Q: What is the target, and what does the starting design look like?

A: The target is a DUF6630 domain-containing protein from Candidatus Collierbacteria; the sequence shown may be one domain of it. The binder is a 64-residue minibinder. Structures and binding outcomes alike are computed here, so each is a prediction, not a measurement.

Target sequence: MRLTQSERKAIFDQALGANKSFGVDWNFDAEDVAFNIKQVVPHLDINGVRPKQINGDWIEIVTIEGKDYQFNLDSEIKPLEIVGKANLHLKSTGQTFVLFDSKDDEYCFILISLSELPEYLEKGFIEI

Starting binder sequence: NEELRRIVRRFREKKRRKLRKLEEYLKDVPSPEAARSLVEVYKRKFRRLFERFERAVERVLAAQ

The predicted pose of the binder on its target:
Amino acid sequence: MRLTQSERKAIFDQALGANKSFGVDWNFDAEDVAFNIKQVVPHLDINGVRPKQINGDWIEIVTIEGKDYQFNLDSEIKPLEIVGKANLHLKSTGQTFVLFDSKDDEYCFILISLSELPEYLEKGFIEI
Amino acid sequence: NEELRRIVRRFREKKRRKLRKLEEYLKDVPSPEAARSLVEVYKRKFRRLFERFERAVERVLAAQ
Repeated sequence: MRLTQSERKAIFDQALGANKSFGVDWNFDAEDVAFNIKQVVPHLDINGVRPKQINGDWIEIVTIEGKDYQFNLDSEIKPLEIVGKANLHLKSTGQTFVLFDSKDDEYCFILISLSELPEYLEKGFIEI
Repeated sequence: NEELRRIVRRFREKKRRKLRKLEEYLKDVPSPEAARSLVEVYKRKFRRLFERFERAVERVLAAQ
């Protein structure tokens, strides 16, 4: 059954207290998003590097489990993009982030087991 | 009011973070040309930050 916005926020806040969620806004760079993921999933080999120019574009690189992913420094959806790539690695080991749509400028992510995903989607959380 | 003060405080914090990142990244740019390019990216980011701030303020004022 779909929960209310307040009920979903309560779940996010409870997860935050348990160190299973984090919030970042569009204004965070890739290093900061990677750092936040690392705090929630300390066993994931993830880090971001400073931006550099590639073919005239400013690019941020996040390395996840030895694989490099490139992101445009100027993107407003980088948190979604980076967490999406992290999910590729997490899903193979039974975990995933889902999104709580806060209805504001903040991206709010919750780490769950993959077996819980249908329940979270039914409640109104968003698959990434 | 309390909502507007919160919005201004959050705007100030976001601006400070963005300026710190720009300053940090400018230390390692390889040329004046690269520096100008990076500054142009950040000018767009600041423009968007101000636009989001304006919308947040207007939303609160319209609700009064």

Q: How does the starting design sit on the target?

A: It lays two helices across the site. On helix 1, the binder's K14, K18 and K21 face the target's D25 to D32 stretch, which is rich in acids, while R17 packs on F28. Further along, Y25 packs on the target's R50 and P51, and D28 forms a salt bridge with R50. On helix 2, A34, L38 and V41 pack on W58, and S37 hydrogen-bonds to Q53 and W58. R44, R48 and R52 pair with the target acids D74, E76 and D105, and L49 packs on W26. This design is the first incumbent.

## Trial 1: K14S + R17Y

Q: Both edits are on helix 1. K14 packs on the target's D25, forms salt bridges with D25 and D105, and makes a backbone hydrogen bond to N27. R17 packs on F28. Is the K14S + R17Y variant predicted to be a weaker or stronger partner for the target?

A: Stronger, the prediction says, and it becomes the incumbent. S14 now hydrogen-bonds to D25 and N27. Y17 packs on F28 and D32, and its side chain hydrogen-bonds to D32 and to the backbone of D29. Tyrosine probably suits this spot because it is both aromatic and polar, but the pair is not separated here.

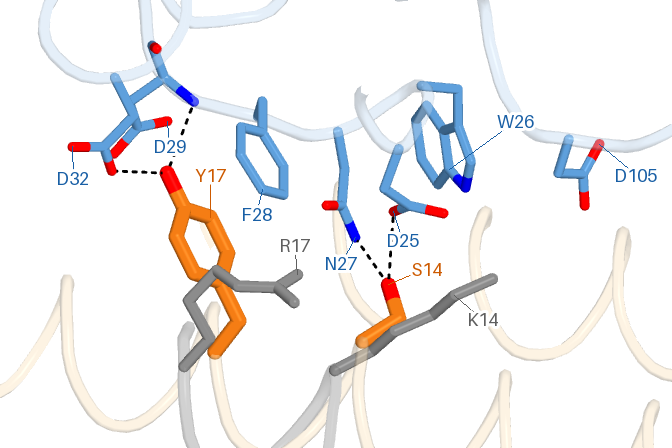
Close-up of K14S + R17Y with target residues D25, W26, N27, F28, D29, D32 and D105; the old side chains are gray, the new ones orange and the target's residues blue. Throughout, dashed lines are the polar contacts of just the one model drawn; the description keeps to bonds found in a majority of the models.

## Trial 2: K21Q + S37N

Q: K21 on helix 1 forms salt bridges with the target's E31 and D32. S37 on helix 2 hydrogen-bonds to Q53 and W58. Would you be so kind as to tell me whether the K21Q + S37N variant is expected to bind more tightly or more loosely than the incumbent?

A: More loosely, by prediction, so the incumbent stays. Q21 packs on D29 but has no charge to pair with the acids, a likely cost. N37 keeps hydrogen bonds to Q53 and W58, while S14 loses its own to D25 and N27. The two edits come together, so the blame cannot be assigned.

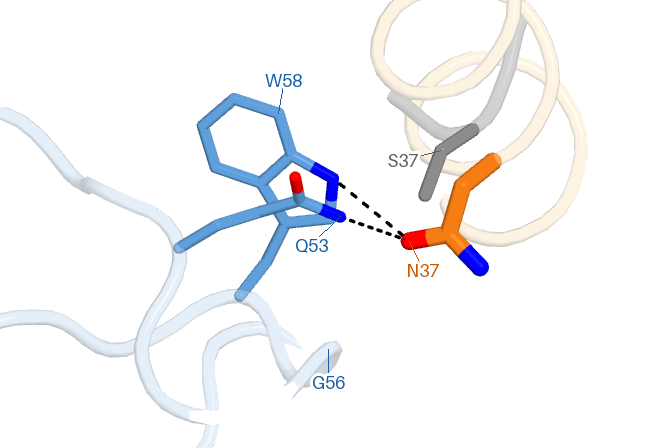
Close-up of S37N with target residues Q53, G56 and W58.

## Trial 3: D28L

Q: D28 lies near the end of helix 1 and forms a salt bridge with the target's R50. Say we engineer D28L into the binder. Is a gain, a loss, or no real change in binding predicted?

A: No real change is predicted, and the incumbent stays. L28 packs on R50 instead of pairing with its charge. Packing by the larger hydrophobic side chain may make up for the lost salt bridge.

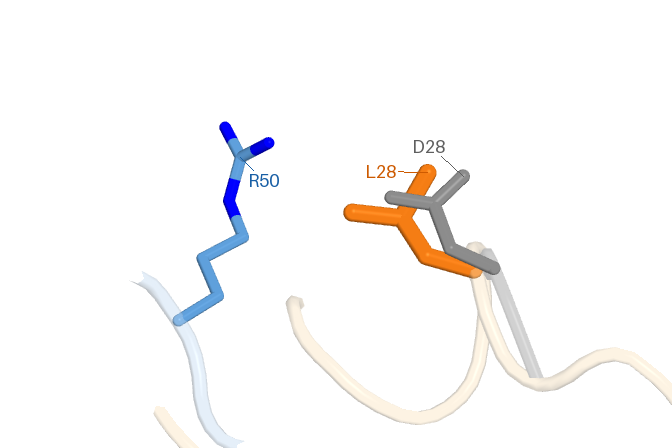
Close-up of D28L with target residue R50.

## Trial 4: D28W + S37V

Q: D28 forms its salt bridge with the target's R50, and S37 hydrogen-bonds to Q53 and W58. Can you please tell me, is the D28W + S37V variant predicted to be better, worse, or the same as the incumbent for binding the target?

A: Much worse, according to the prediction, and the incumbent stays. The model cannot place this variant reliably on the target, so there are no new contacts to interpret. D28L alone changes little, so losing the salt bridge is unlikely to be the whole cause. Tryptophan's bulk, valine's lack of a hydrogen-bonding side chain, or both may matter.

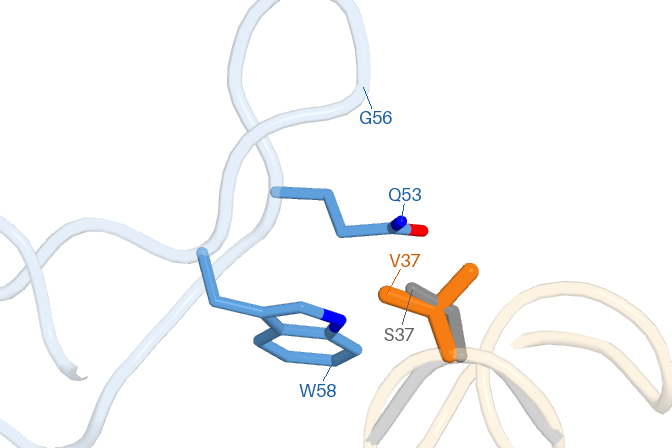
Close-up of S37V, with the variant laid onto the earlier design's pose, and target residues Q53, G56 and W58.

## Trial 5: K18Y

Q: K18 sits mid-helix 1. It packs on the target's N27, hydrogen-bonds to that residue's backbone and forms a salt bridge with D29, but it also lies near the like-charged K78. May I ask whether the K18Y variant should bind the target worse than the incumbent?

A: No, about the same is predicted, and the incumbent stays. Y18 packs on N27, and neighboring Y17 now does too. Losing the salt bridge may be offset by relief from K78's like charge.

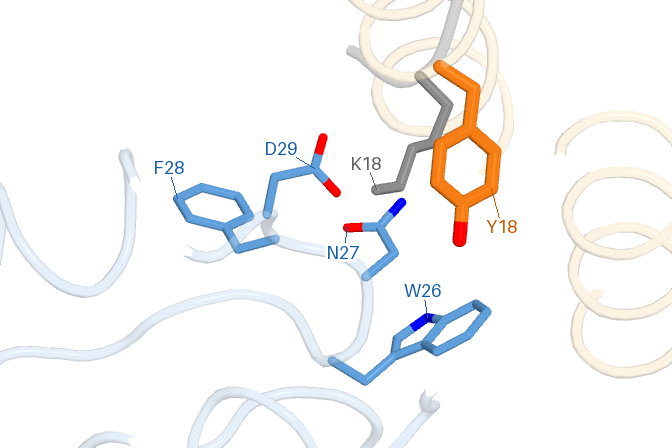
Close-up of K18Y with target residues W26, N27, F28 and D29.

## Trial 6: K18L

Q: The same lysine is edited again, with the same contacts to the target's N27 and D29 and the same closeness to K78. Judge the K18L variant: does predicted binding to the target drop?

A: No, it climbs in the prediction, and K18L joins the incumbent. L18 packs on N27. Y17 also packs there and gains a hydrogen bond to D29, while K21 packs on D29. Hydrogen bonds from S14 to N27 and from Y42 to D29 are lost. Relief from K78 cannot be the full reason, since K18Y offers it too; leucine's smaller size may let Y17 settle better.

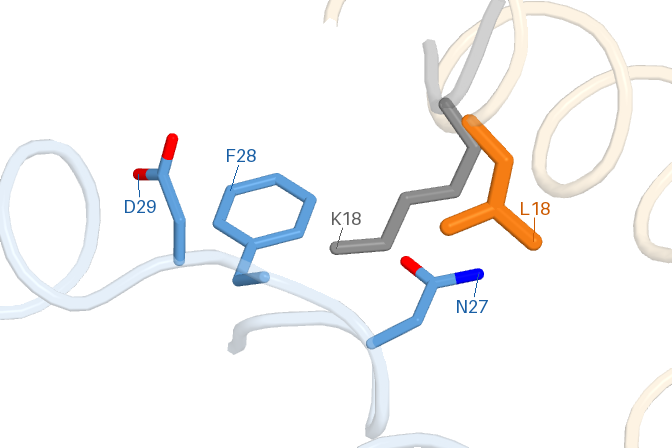
Close-up of K18L with target residues N27, F28 and D29.

## Trial 7: L18M + K45V

Q: L18 packs on the target's N27. K45 on helix 2 packs on L73 and hydrogen-bonds to its backbone, with K78's like charge close by. Is the L18M + K45V variant predicted to be a weaker or stronger partner for the target?

A: Apparently neither, by prediction, so the incumbent stays. M18 still packs on N27, as one hydrophobic side chain replaces another. V45 gives up the L73 contacts and packs on W26 and D74, which may compensate.

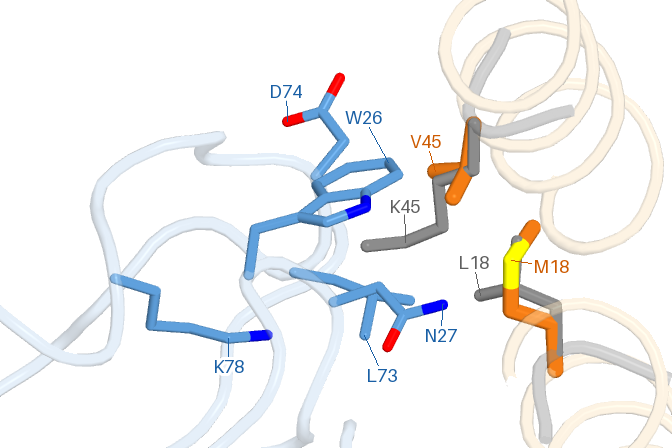
Close-up of L18M + K45V with target residues W26, N27, L73, D74 and K78.

## Trial 8: L38Y + V41W

Q: Both residues are on helix 2. L38 packs on the target's W58, and V41 packs on W58, L73 and D74. Would you kindly tell me whether the L38Y + V41W variant is predicted to bind more tightly or more loosely than the incumbent?

A: Far more loosely, the prediction says, and the incumbent stays. Y38 still packs on W58 and hydrogen-bonds to the backbone of P51. W41 packs on P51 and L73 but leaves W58 and D74. Elsewhere, Y17 loses its hydrogen bond to D29, E24 its backbone hydrogen bond to R50, and S37 its hydrogen bond to Q53. Two larger side chains may crowd this area, though neither is tested alone.

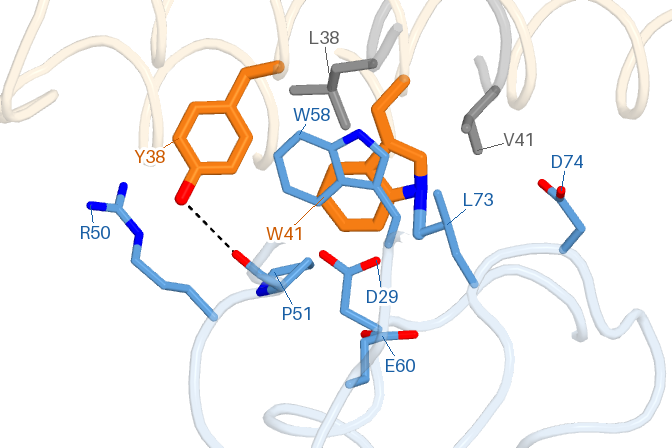
Close-up of L38Y + V41W with target residues D29, R50, P51, W58, E60, L73 and D74.

## Trial 9: V41I + Y42W

Q: V41 packs on the target's W58, L73 and D74, while its neighbor Y42 only grazes L73. Say we engineer V41I + Y42W into the binder. Gain, loss, or no real change in predicted binding?

A: No real change is expected, and the incumbent stays. I41 keeps all three of V41's contacts, and W42 packs on L73. In exchange, K45 no longer packs on L73, and Y25 loses its hydrogen bond to E31 and its packing on R50. Isoleucine is close to valine in size and character, which probably explains why it is tolerated.

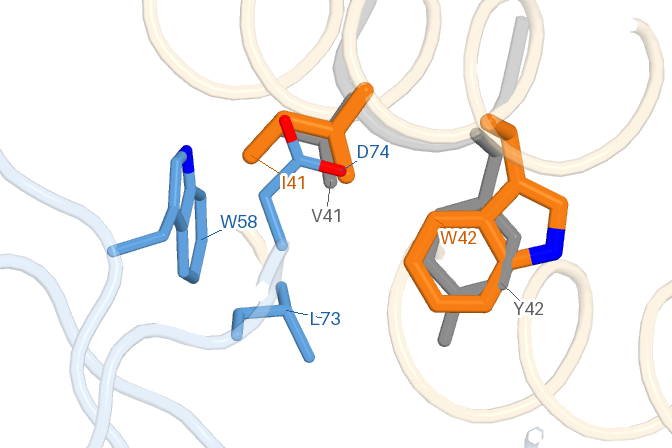
Close-up of V41I + Y42W with target residues W58, L73 and D74.

## Trial 10: L49T

Q: L49 on helix 2 packs on the target's W26. Is the L49T variant predicted to be better, worse, or the same as the incumbent for binding the target?

A: The same, as far as the prediction can tell, so the incumbent stays. T49 hydrogen-bonds to N27 instead, and S14 gains a hydrogen bond there as well. These polar contacts may balance the lost hydrophobic packing.

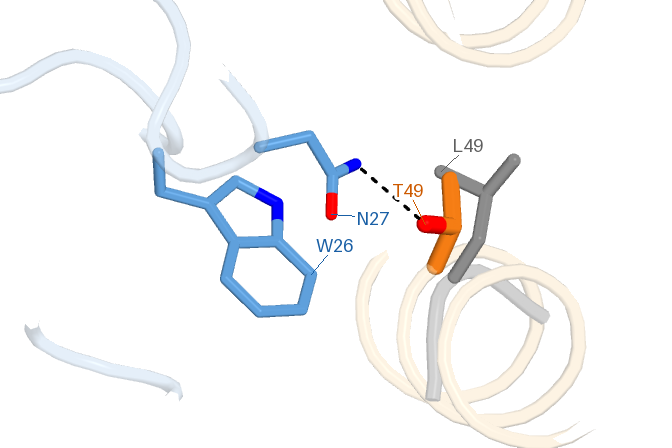
Close-up of L49T with target residues W26 and N27.

## Trial 11: S14Y + V41R

Q: S14 hydrogen-bonds to the target's D25, and V41 packs on W58, L73 and D74. Should the S14Y + V41R variant be expected to bind the target worse than the incumbent?

A: Yes, far worse by prediction, and the incumbent stays. The binder is modelled in a different position, where Y14 packs on F35 and N36 and hydrogen-bonds to N36. R41 makes only a backbone hydrogen bond to N27. Putting a charge where V41 packed on W58 is a plausible problem, but the edits are not separated.

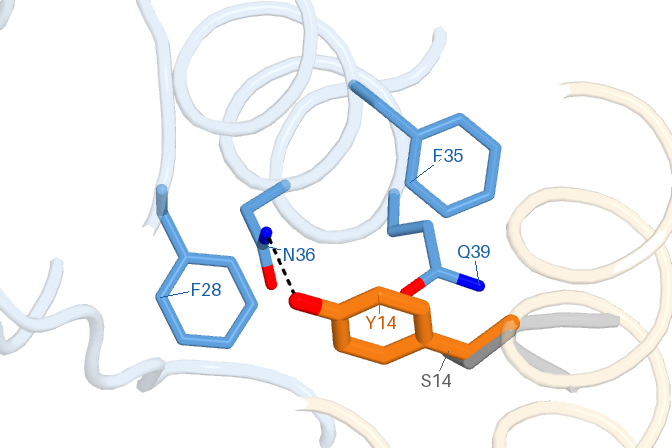
Close-up of S14Y, with the old binder laid onto the new pose, and target residues F28, F35, N36 and Q39.

## Trial 12: R6K + D28Q

Q: R6, near the start of helix 1, has no steady contact with the target. D28 forms a salt bridge with R50. Judge the R6K + D28Q variant: does predicted binding drop?

A: No, it holds steady in the prediction, and the incumbent stays. K6 still has no steady contact. Q28 packs on R50 and hydrogen-bonds to it, though E24 loses its backbone hydrogen bond to the same residue. A polar, uncharged side chain seems able to stand in for the aspartate.

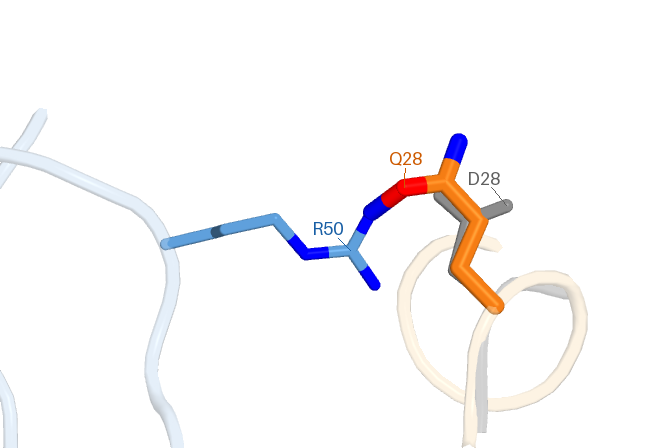
Close-up of D28Q with target residue R50.

## Trial 13: R10Q

Q: R10 on helix 1 forms a salt bridge with the target's D104. Is the R10Q variant predicted to be a weaker or stronger partner?

A: Neither, it appears from the prediction, and the incumbent stays. Q10 has no charge to pair with D104 and hardly meets it. The original salt bridge therefore probably adds little.

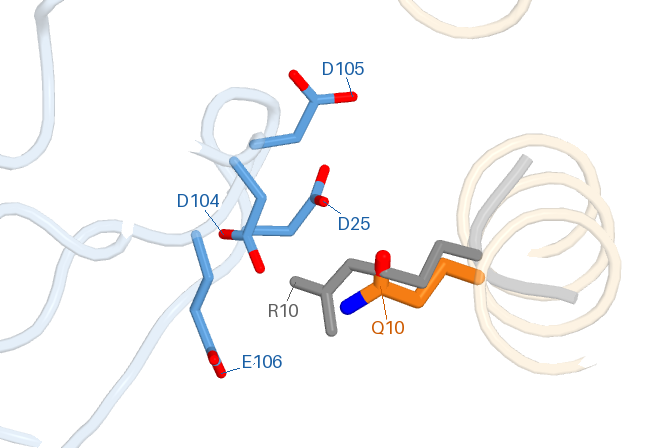
Close-up of R10Q with target residues D25, D104, D105 and E106.

## Trial 14: S14Y + S37L

Q: S14 hydrogen-bonds to the target's D25, and S37 to Q53 and W58. Might you tell me whether the S14Y + S37L variant is predicted to bind more tightly or more loosely than the incumbent?

A: More loosely, by prediction, so the incumbent stays. Y14 packs on D25, while L37 makes only slight contact with Q53, G56 and W58. P30 and A34 gain packing on Q53, and A34 a backbone hydrogen bond to W58. Against that, Y17 loses packing on N27, V41 on W58 and L49 on W26. Leucine's side chain cannot replace serine's hydrogen bonds, a likely part of the loss.

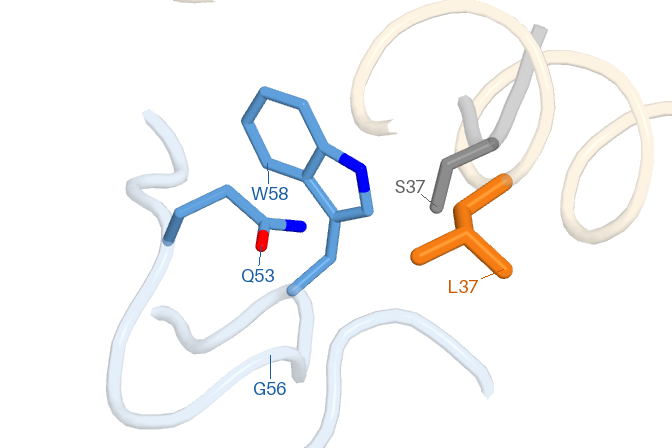
Close-up of S37L with target residues Q53, G56 and W58.

## Trial 15: S14K + Y42W

Q: S14 hydrogen-bonds to the target's D25, and Y42 barely reaches L73. Say we engineer S14K + Y42W into the binder. Is a gain, a loss, or no real change predicted?

A: No real change is predicted, and the incumbent stays. K14 packs on D25 and forms salt bridges with D25 and D105, and W42 packs on L73. Y17 loses its hydrogen bond to D29, and Y25 loses its hydrogen bond to E31 and its packing on R50. The new contacts may simply offset the lost ones.

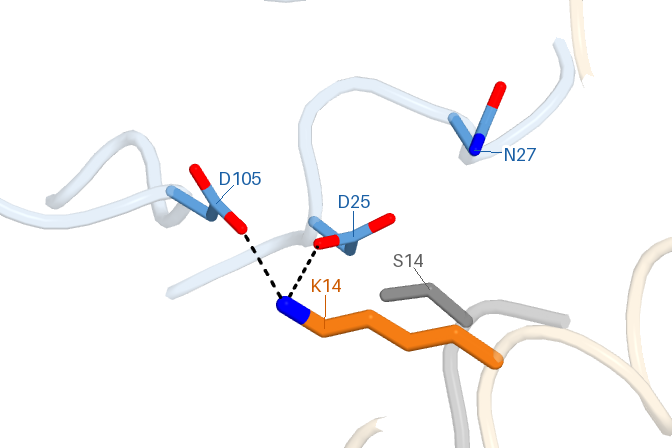
Close-up of S14K with target residues D25, N27 and D105.

## Trial 16: K45R

Q: K45 packs on the target's L73 and hydrogen-bonds to its backbone, near the like-charged K78. Is the K45R variant predicted to be better, worse, or the same as the incumbent?

A: The same, by prediction, and the incumbent stays. R45 still packs on L73 near K78, but now hydrogen-bonds to the backbone of N27 and forms a salt bridge with D29. Y25 gains packing on D29, while K21 loses its salt bridge and Y17 its hydrogen bond there. Competition for the same acid may explain the lack of net gain.

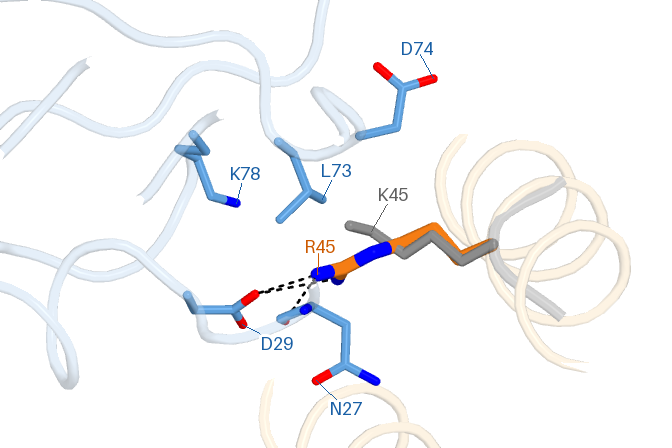
Close-up of K45R with target residues N27, D29, L73, D74 and K78.

## The overall best

Q: Which design comes out on top?

A: The incumbent from trial 6, which carries K14S, R17Y and K18L. It is predicted to bind far better than the starting design.

Final binder sequence: NEELRRIVRRFRESKRYLLRKLEEYLKDVPSPEAARSLVEVYKRKFRRLFERFERAVERVLAAQ

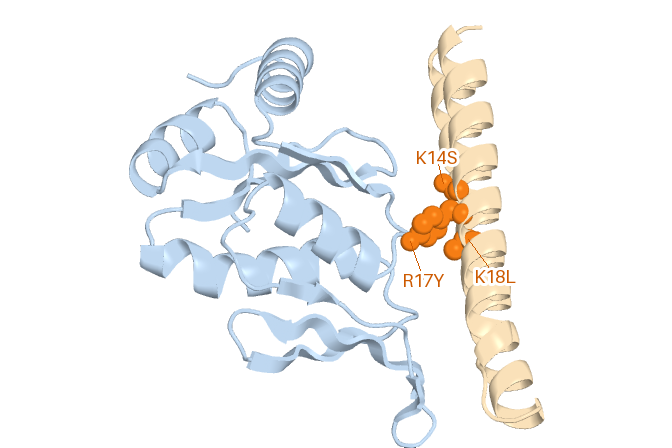
The whole final complex, with the target pale blue, the binder pale orange, and the side chains that differ from the start shown as orange spheres.

## What this target wants from a binder

Q: Which positions carry the interface, and what should each hold?

A: On helix 1, the predictions favor tyrosine at 17, against the target's N27, F28, D29 and D32, though its gain arrives together with K14S. Position 18 favors leucine over lysine or tyrosine. Position 14 accepts serine, and lysine is tolerated alongside Y42W. Keeping K21 near the target's acids looks prudent, although its only edit is paired with S37N.

On helix 2, the predictions favor a modest hydrophobic side chain at 41, valine or isoleucine, against W58, L73 and D74. Leucine at 38 and serine at 37 are the safer choices, but every edit to them comes in a pair.

Q: Where is there freedom, and what is best avoided?

A: Positions 10, 28, 45 and 49 each accept a change with little predicted effect, so they offer room to vary, though D28W appears in a badly failing pair. Best avoided are tryptophan or arginine at 41, tyrosine at 14, and asparagine, valine or leucine at 37. All of these appear only in pairs predicted to do worse, so each warning is a caution, not a proven cause.